Researcher: The binder covers a stretch of helices on the target, plus neighbouring strands and loops. The target is a PTS EIIA type-2 domain-containing protein from Chromatiales, and the design is a 64-residue minibinder.

Target sequence: MNIAELFPLQHILIDEVYQSRKRVLEVLAGLLADDQLGGQSATHIYEILIERERLGCTAIGHGIAIPHGRDSETLRPRGALIRLTEGIDFGASDNEPVNLIIGFIVPEECPEAHLMVLGSLAEHLSSPDDRDAIMQAQSPERVRNLLIEWLHDPPAADAE

Starting binder: MDTEFLRDFRRALERVAEDPSDADEAYEELKEKYKKSVDEGDEFLDINRVLFIVMIMIYIDYVV

Modeller: Every structure and outcome here is a prediction, with nothing measured. Swaps are always in the binder, and each trial is compared with the parent sequence, the best design so far.

Researcher: What does the first trial, A17→E + D61→N, do? A17 rests on target E112 and L115. D61 forms a salt bridge with target R52 and hydrogen bonds with H68, H114 and the R70 backbone.

Modeller: It is far inferior by the score, with no reliable placement. N61 removes a charge suited to target R52, and E17 may repel target E112.

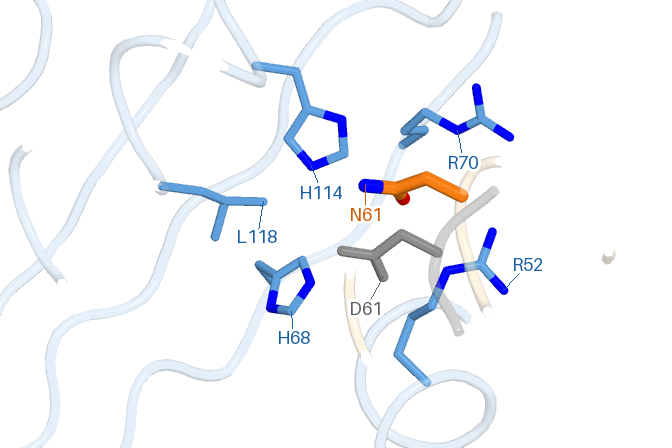
D61→N by target R52, H68 and H114, with the old side chain gray, the new orange and target residues blue. Only one of the repeated predictions is pictured each time, with dashes for its possible hydrogen bonds; the text counts only contacts that most of the models share.

Researcher: And A17→N + V50→Y + I58→Y? V50 lies against target I60, A122 and S126, and I58 against target L115.

Modeller: Predicted binding diminishes sharply, and the docking is uncertain. The tyrosines may be too bulky.

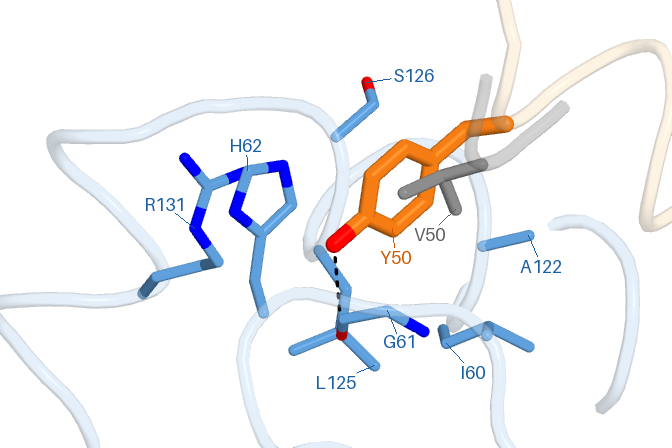
V50→Y near target I60, A122 and S126.

Researcher: What about M57→R + I58→F? M57 touches target T58, and its backbone hydrogen-bonds to target R52.

Modeller: This is also far inferior by the score, without a trustworthy pose. Arginine may repel target R52, or the ring may crowd the interface.

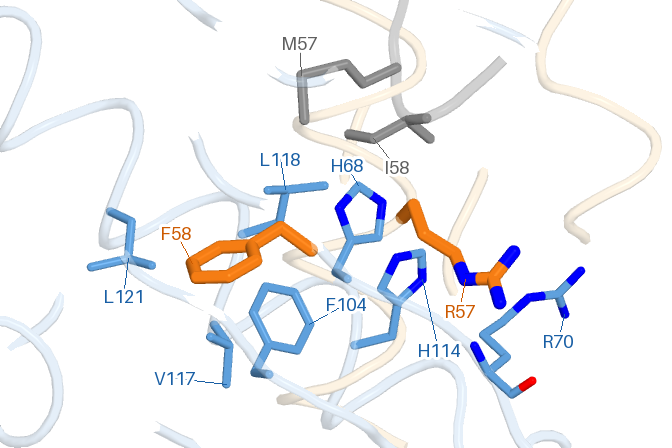
M57→R + I58→F overlaid on the parent pose, near target H68, H114 and L118.

Researcher: Next is E14→R + I47→A + I58→V. Only I58 has a steady partner, target L115.

Modeller: The combination is predicted to boost binding and becomes the parent sequence. V58 still meets target L115, while R14 and A47 make no lasting contact. A smaller side chain may fit better at 58, but the contacts don't explain the gain.

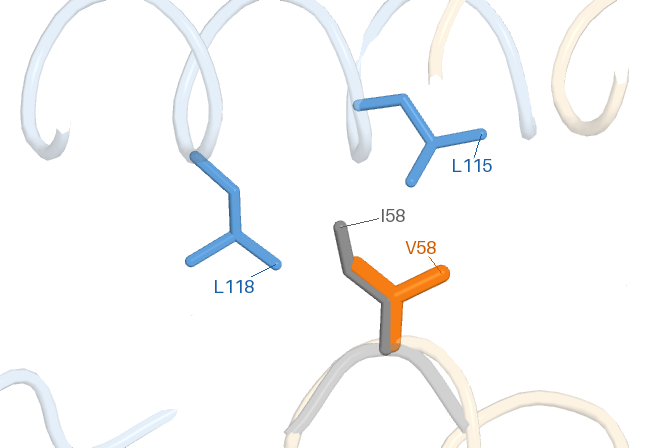
I58→V beside target L115 and L118.

Researcher: How does L51→N + Y62→A fare? L51 touches target A122. Y62 nestles among target R70, P111, H114 and L115, hydrogen-bonding to H114.

Modeller: By the score it is much inferior, and no dependable complex emerges. Both swaps remove nonpolar surface that probably helps seat the helix.

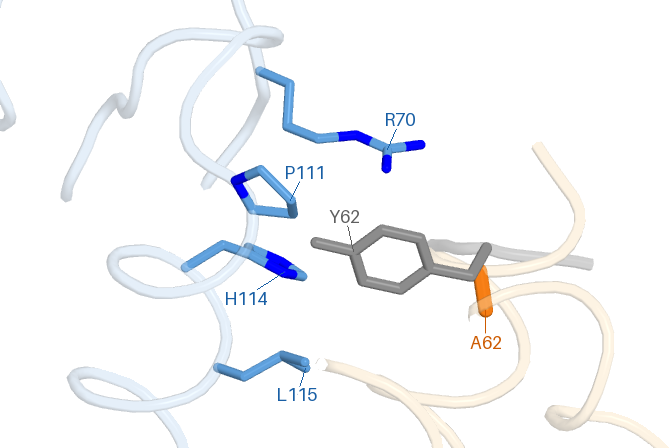
Y62→A by target R70, P111, H114 and L115.

Researcher: Take R7→Y + L13→H + M57→Y. R7 grazes target D158, L13 grazes target L115 and G119, and M57 meets target R52 and T58.

Modeller: This is predicted to diminish binding. Y7 reaches target A159 and E160, H13 hydrogen-bonds to the target backbone at L115 and G119, and Y57 does so at C57, T58 and A59. Yet binder A17, V50 and D61 lose some packing, so the new contacts may cost the existing fit.

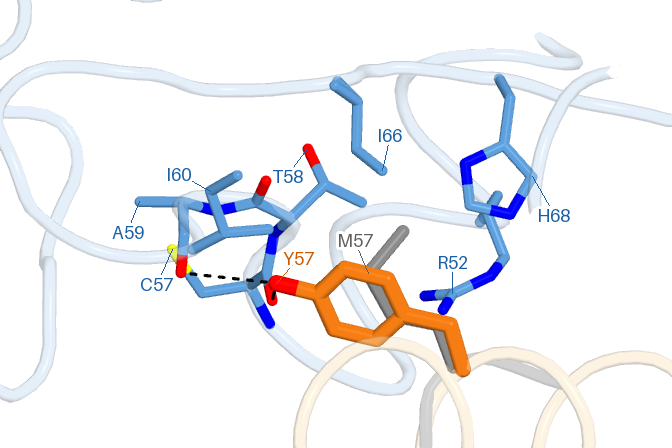
M57→Y among target C57, T58, A59 and I60.

Researcher: And R7→K + F9→W, where R7 brushes target D158 and F9 sits on target A122?

Modeller: They are about level by the score, so the parent sequence stays. K7 has no stable partner, and W9 spreads over target G119, A122 and E123. A larger ring seems tolerated there.

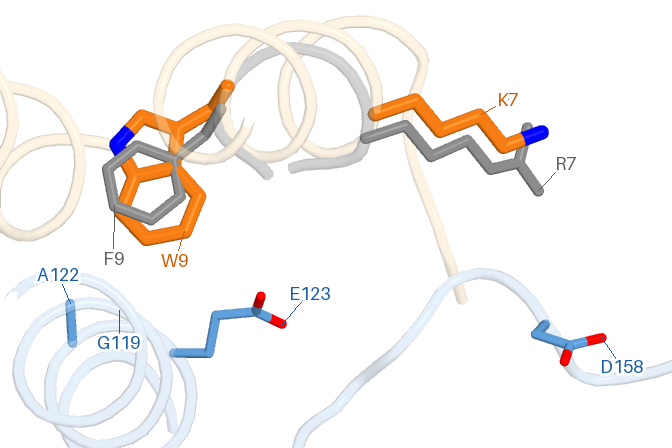
R7→K + F9→W near target G119, A122, E123 and D158.

Researcher: What of F9→E + M57→A, changing the contacts with target A122, T58 and R52?

Modeller: Expected binding is greatly diminished, with no convincing pose. Both remove hydrophobic packing, and E9 may also repel target E123.

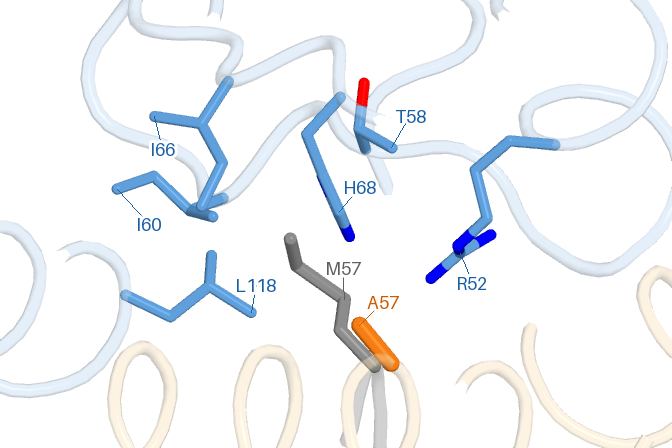
M57→A near target R52, T58 and I60.

Researcher: Consider V54→I + Y62→H. V54 touches target A122, and Y62 spans target R70, P111, H114 and L115.

Modeller: The pair comes out far inferior by the score. I54 adds target I66 and L118. Binder H62 hydrogen-bonds to target R70 and H114 but leaves P111 and L115, and binder M57 loses its bond to target R52. Polar contacts may be a poor substitute for tyrosine's broad ring, though I54 could contribute.

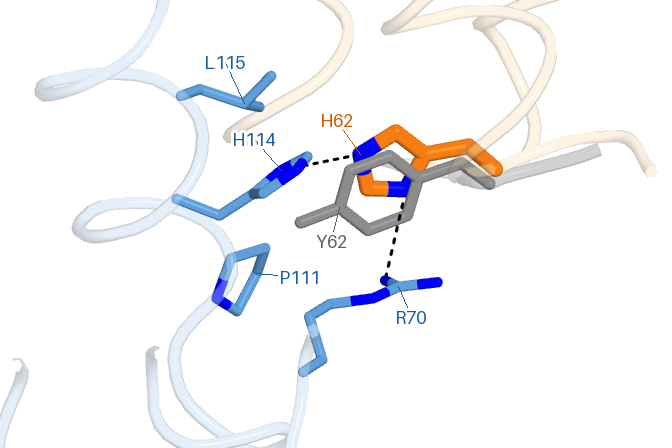
Y62→H by target R70, P111, H114 and L115.

Researcher: Now L6→G + D61→E? L6 leans on target E123, and D61 engages target R52, H68, R70 and H114.

Modeller: Binding is predicted to diminish. E61 keeps the aspartate's contacts, but G6 hardly reaches target E123, and binder M57 and I60 lose contacts with target R52. Glycine may loosen the first helix, or the longer acid may nudge its neighbours.

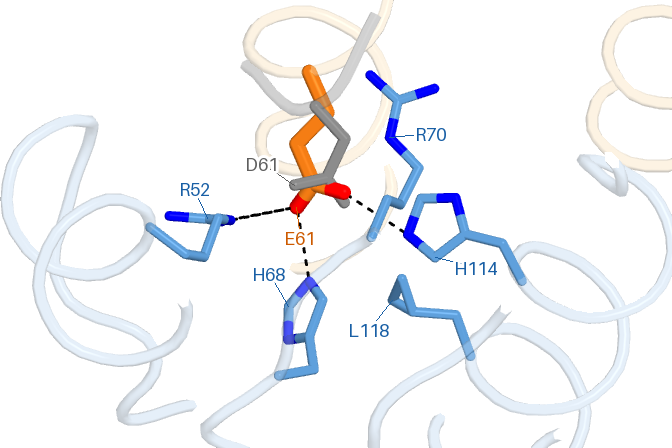
D61→E among target R52, H68, R70 and H114.

Researcher: What happens with F9→H + V50→Y + D61→Y? F9 and V50 share target A122, V50 also meets target I60 and S126, and D61 pairs with target R52.

Modeller: The score marks it as far inferior, and its placement is unresolved. Losing the salt bridge while adding large rings is a plausible cause.

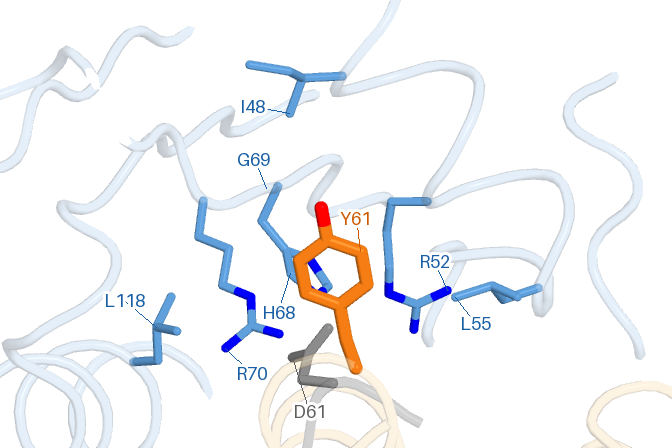
D61→Y near target R52, H68 and R70.

Researcher: And L13→D + V54→M + D61→Q? L13 skims target L115 and G119, V54 meets target A122, and D61 holds the salt bridge.

Modeller: A steep drop in binding is predicted, with no credible pose. Glutamine cannot supply the charge for target R52, and D13 probably puts an acid in nonpolar surroundings.

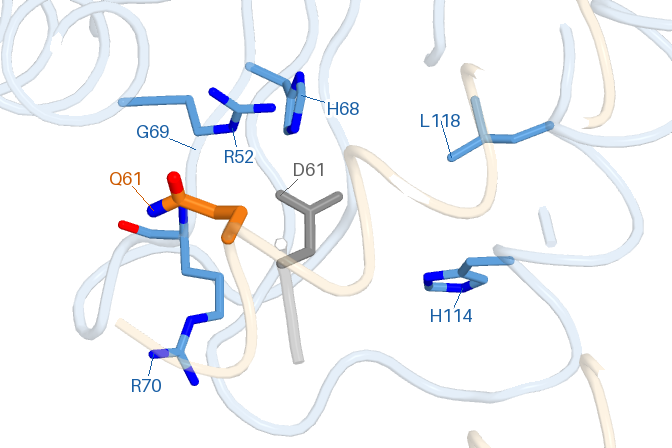
D61→Q near target R52, H68 and H114.

Researcher: How about D8→A + I53→R? D8 has no regular target contact, and I53 rests on target I60.

Modeller: This is superior by the score and becomes the parent sequence. A8 stays clear of the target. R53 keeps the packing on target I60, hydrogen-bonds to its backbone and forms a salt bridge with target D94. Binder D46 also gains links to target H62 and R131. Arginine's long stem and charged tip likely suit this loop, although alanine could help by stabilising its helix.

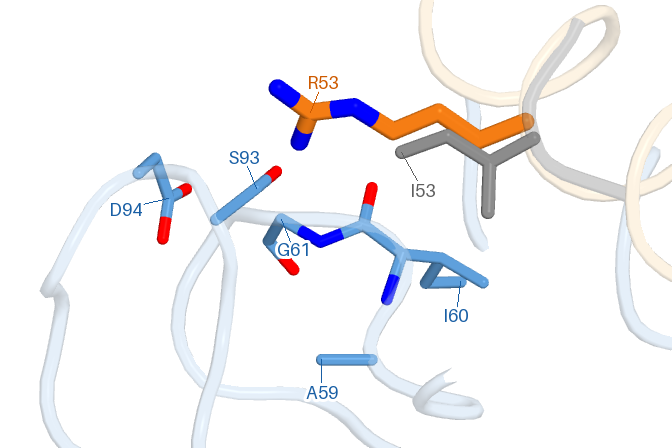
I53→R beside target I60 and D94.

Researcher: Then P20→R + A47→Y + D61→I? P20 touches target P111, A47 touches target S126, and D61 bonds with target R52, H68, R70 and H114.

Modeller: It is predicted to diminish binding heavily. Y47 extends to target S127 and P128, but R20 approaches the like-charged target R70, and I61 packs without the salt bridge or hydrogen bonds. Both electrostatic changes probably hurt.

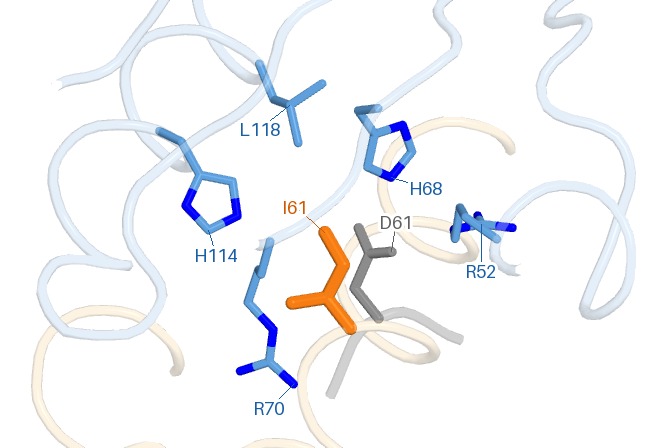
D61→I among target R52, H68, R70 and H114.

Researcher: What about F9→H + V54→D? F9 now covers target G119 and A122, and V54 covers target L118 and A122.

Modeller: The result is far inferior by the score, with no settled pose. Burying an acid against that hydrophobic patch is likely costly, and histidine adds polarity too.

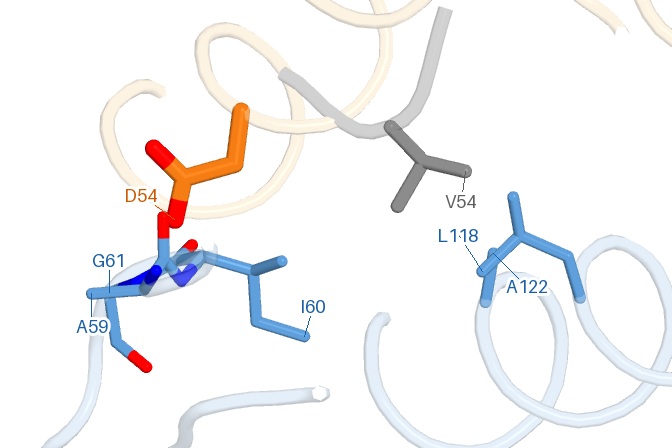
V54→D overlaid on the parent pose, near target I60, L118 and A122.

Researcher: And L13→V + R14→W? L13 only brushes target L115 and G119, and R14 target D158.

Modeller: Predicted binding is essentially unchanged, and the parent sequence is kept. V13 settles against target L115, while W14 finds no consistent partner. Position 14 seems peripheral.

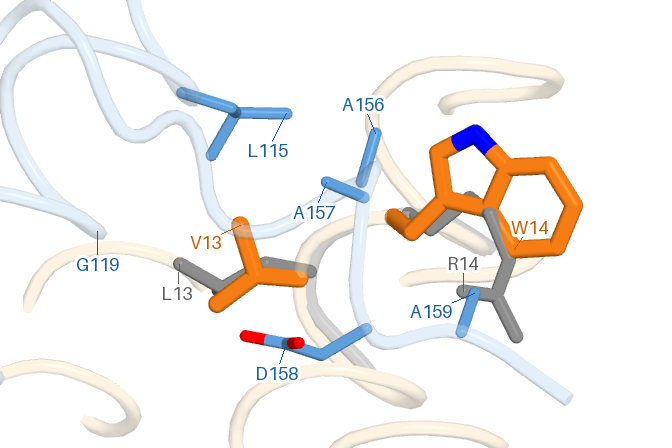
L13→V + R14→W near target L115, G119 and D158.

Researcher: Take V16→W + V50→L + R53→H. V16 meets target L115, V50 meets target I60 and S126, and R53 links target I60 and D94.

Modeller: By the score, it is markedly inferior. W16 stays on target L115 and L50 adds target A122 and L125, but H53 drops the salt bridge and backbone bond. Binder D46 also loses its bond to target H62. Extra bulk apparently cannot replace those polar links.

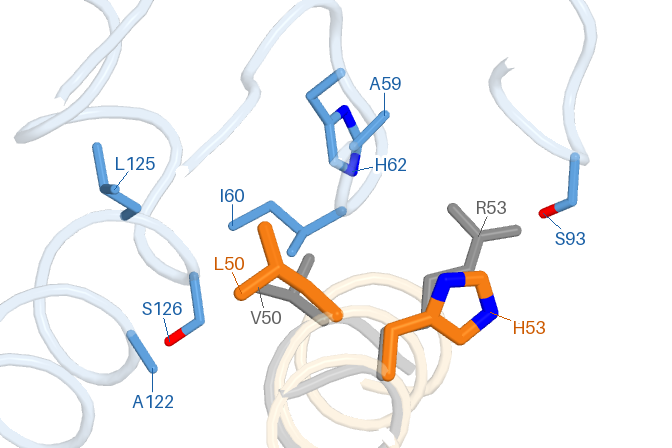
V50→L + R53→H near target I60, S93, A122 and L125.

Researcher: What does D61→Y + V64→L do? D61 sits among target R52, H68, R70 and H114, and V64 grazes target L55.

Modeller: It greatly diminishes predicted binding. Y61 packs into the site and hydrogen-bonds to the target R70 backbone, but has no charge, and L64 makes no steady contact. Binder A17 and P20 lose their target contacts, suggesting that the ring displaces that end of the binder.

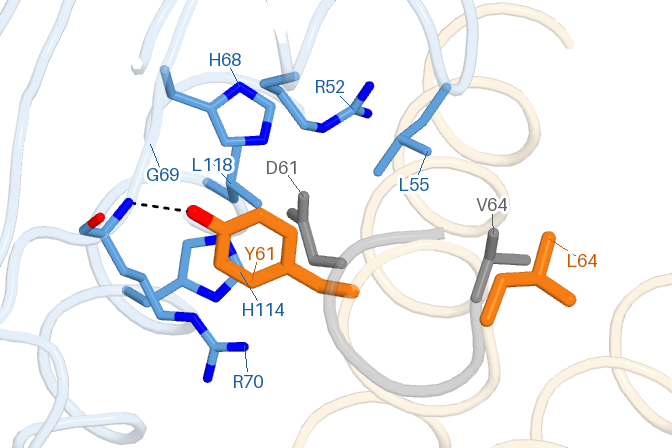
D61→Y + V64→L near target R52, L55, H68 and R70.

Researcher: And R14→L + V50→K + D61→Y? R14 barely reaches target D158, V50 lies on target I60 and S126, and D61 pairs with target R52.

Modeller: This is far inferior by the score, and the pose is unreliable. The acid is gone, and lysine probably suits target I60 poorly.

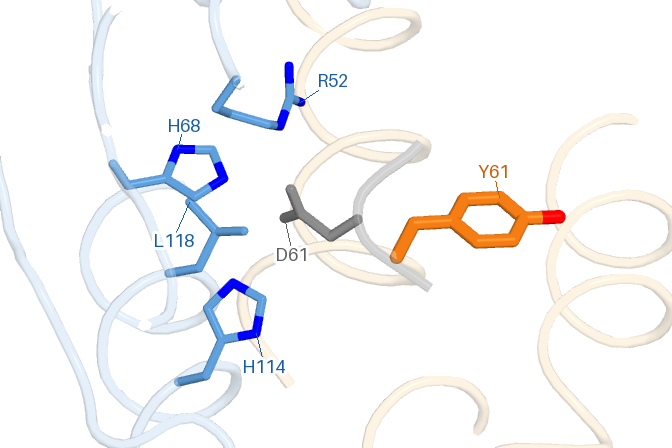
D61→Y overlaid on the parent pose, near target R52, H68 and H114.

Researcher: Which design is best overall?

Modeller: The one carrying D8→A + E14→R + I47→A + I53→R + I58→V. It is far superior to the start by the score, and its interface is confidently predicted.

Final binder: MDTEFLRAFRRALRRVAEDPSDADEAYEELKEKYKKSVDEGDEFLDANRVLFRVMIMVYIDYVV

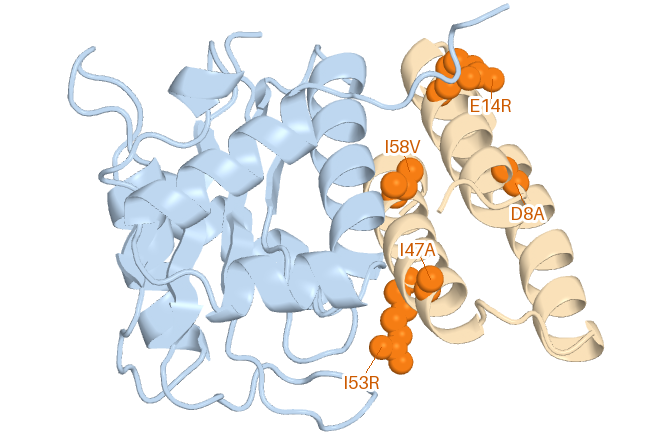
The final complex, with the target pale blue, the binder pale orange and changed side chains as orange spheres.

Researcher: What does this target want from a binder?

Modeller: The swaps all come in groups, so individual roles are inferred. The predictions favor aspartate at binder position 61, facing target R52, H68 and H114; every trial replacing it is inferior, even with glutamate. They favor tyrosine at 62 across target P111 and L115, and arginine at 53 reaching target D94 and the I60 backbone, with binder D46 meeting target H62 and R131.

Between these polar sites, they favor compact hydrophobic residues at binder 50, 54 and 58 against target I60, L118, A122 and L115, methionine at 57, and phenylalanine or tryptophan at 9. Binder 7 and 14 look more forgiving. They disfavor large rings at 50, 58 and 61, charges on the hydrophobic face, like charges near target R70 or E112, and added contacts that disturb the existing fit.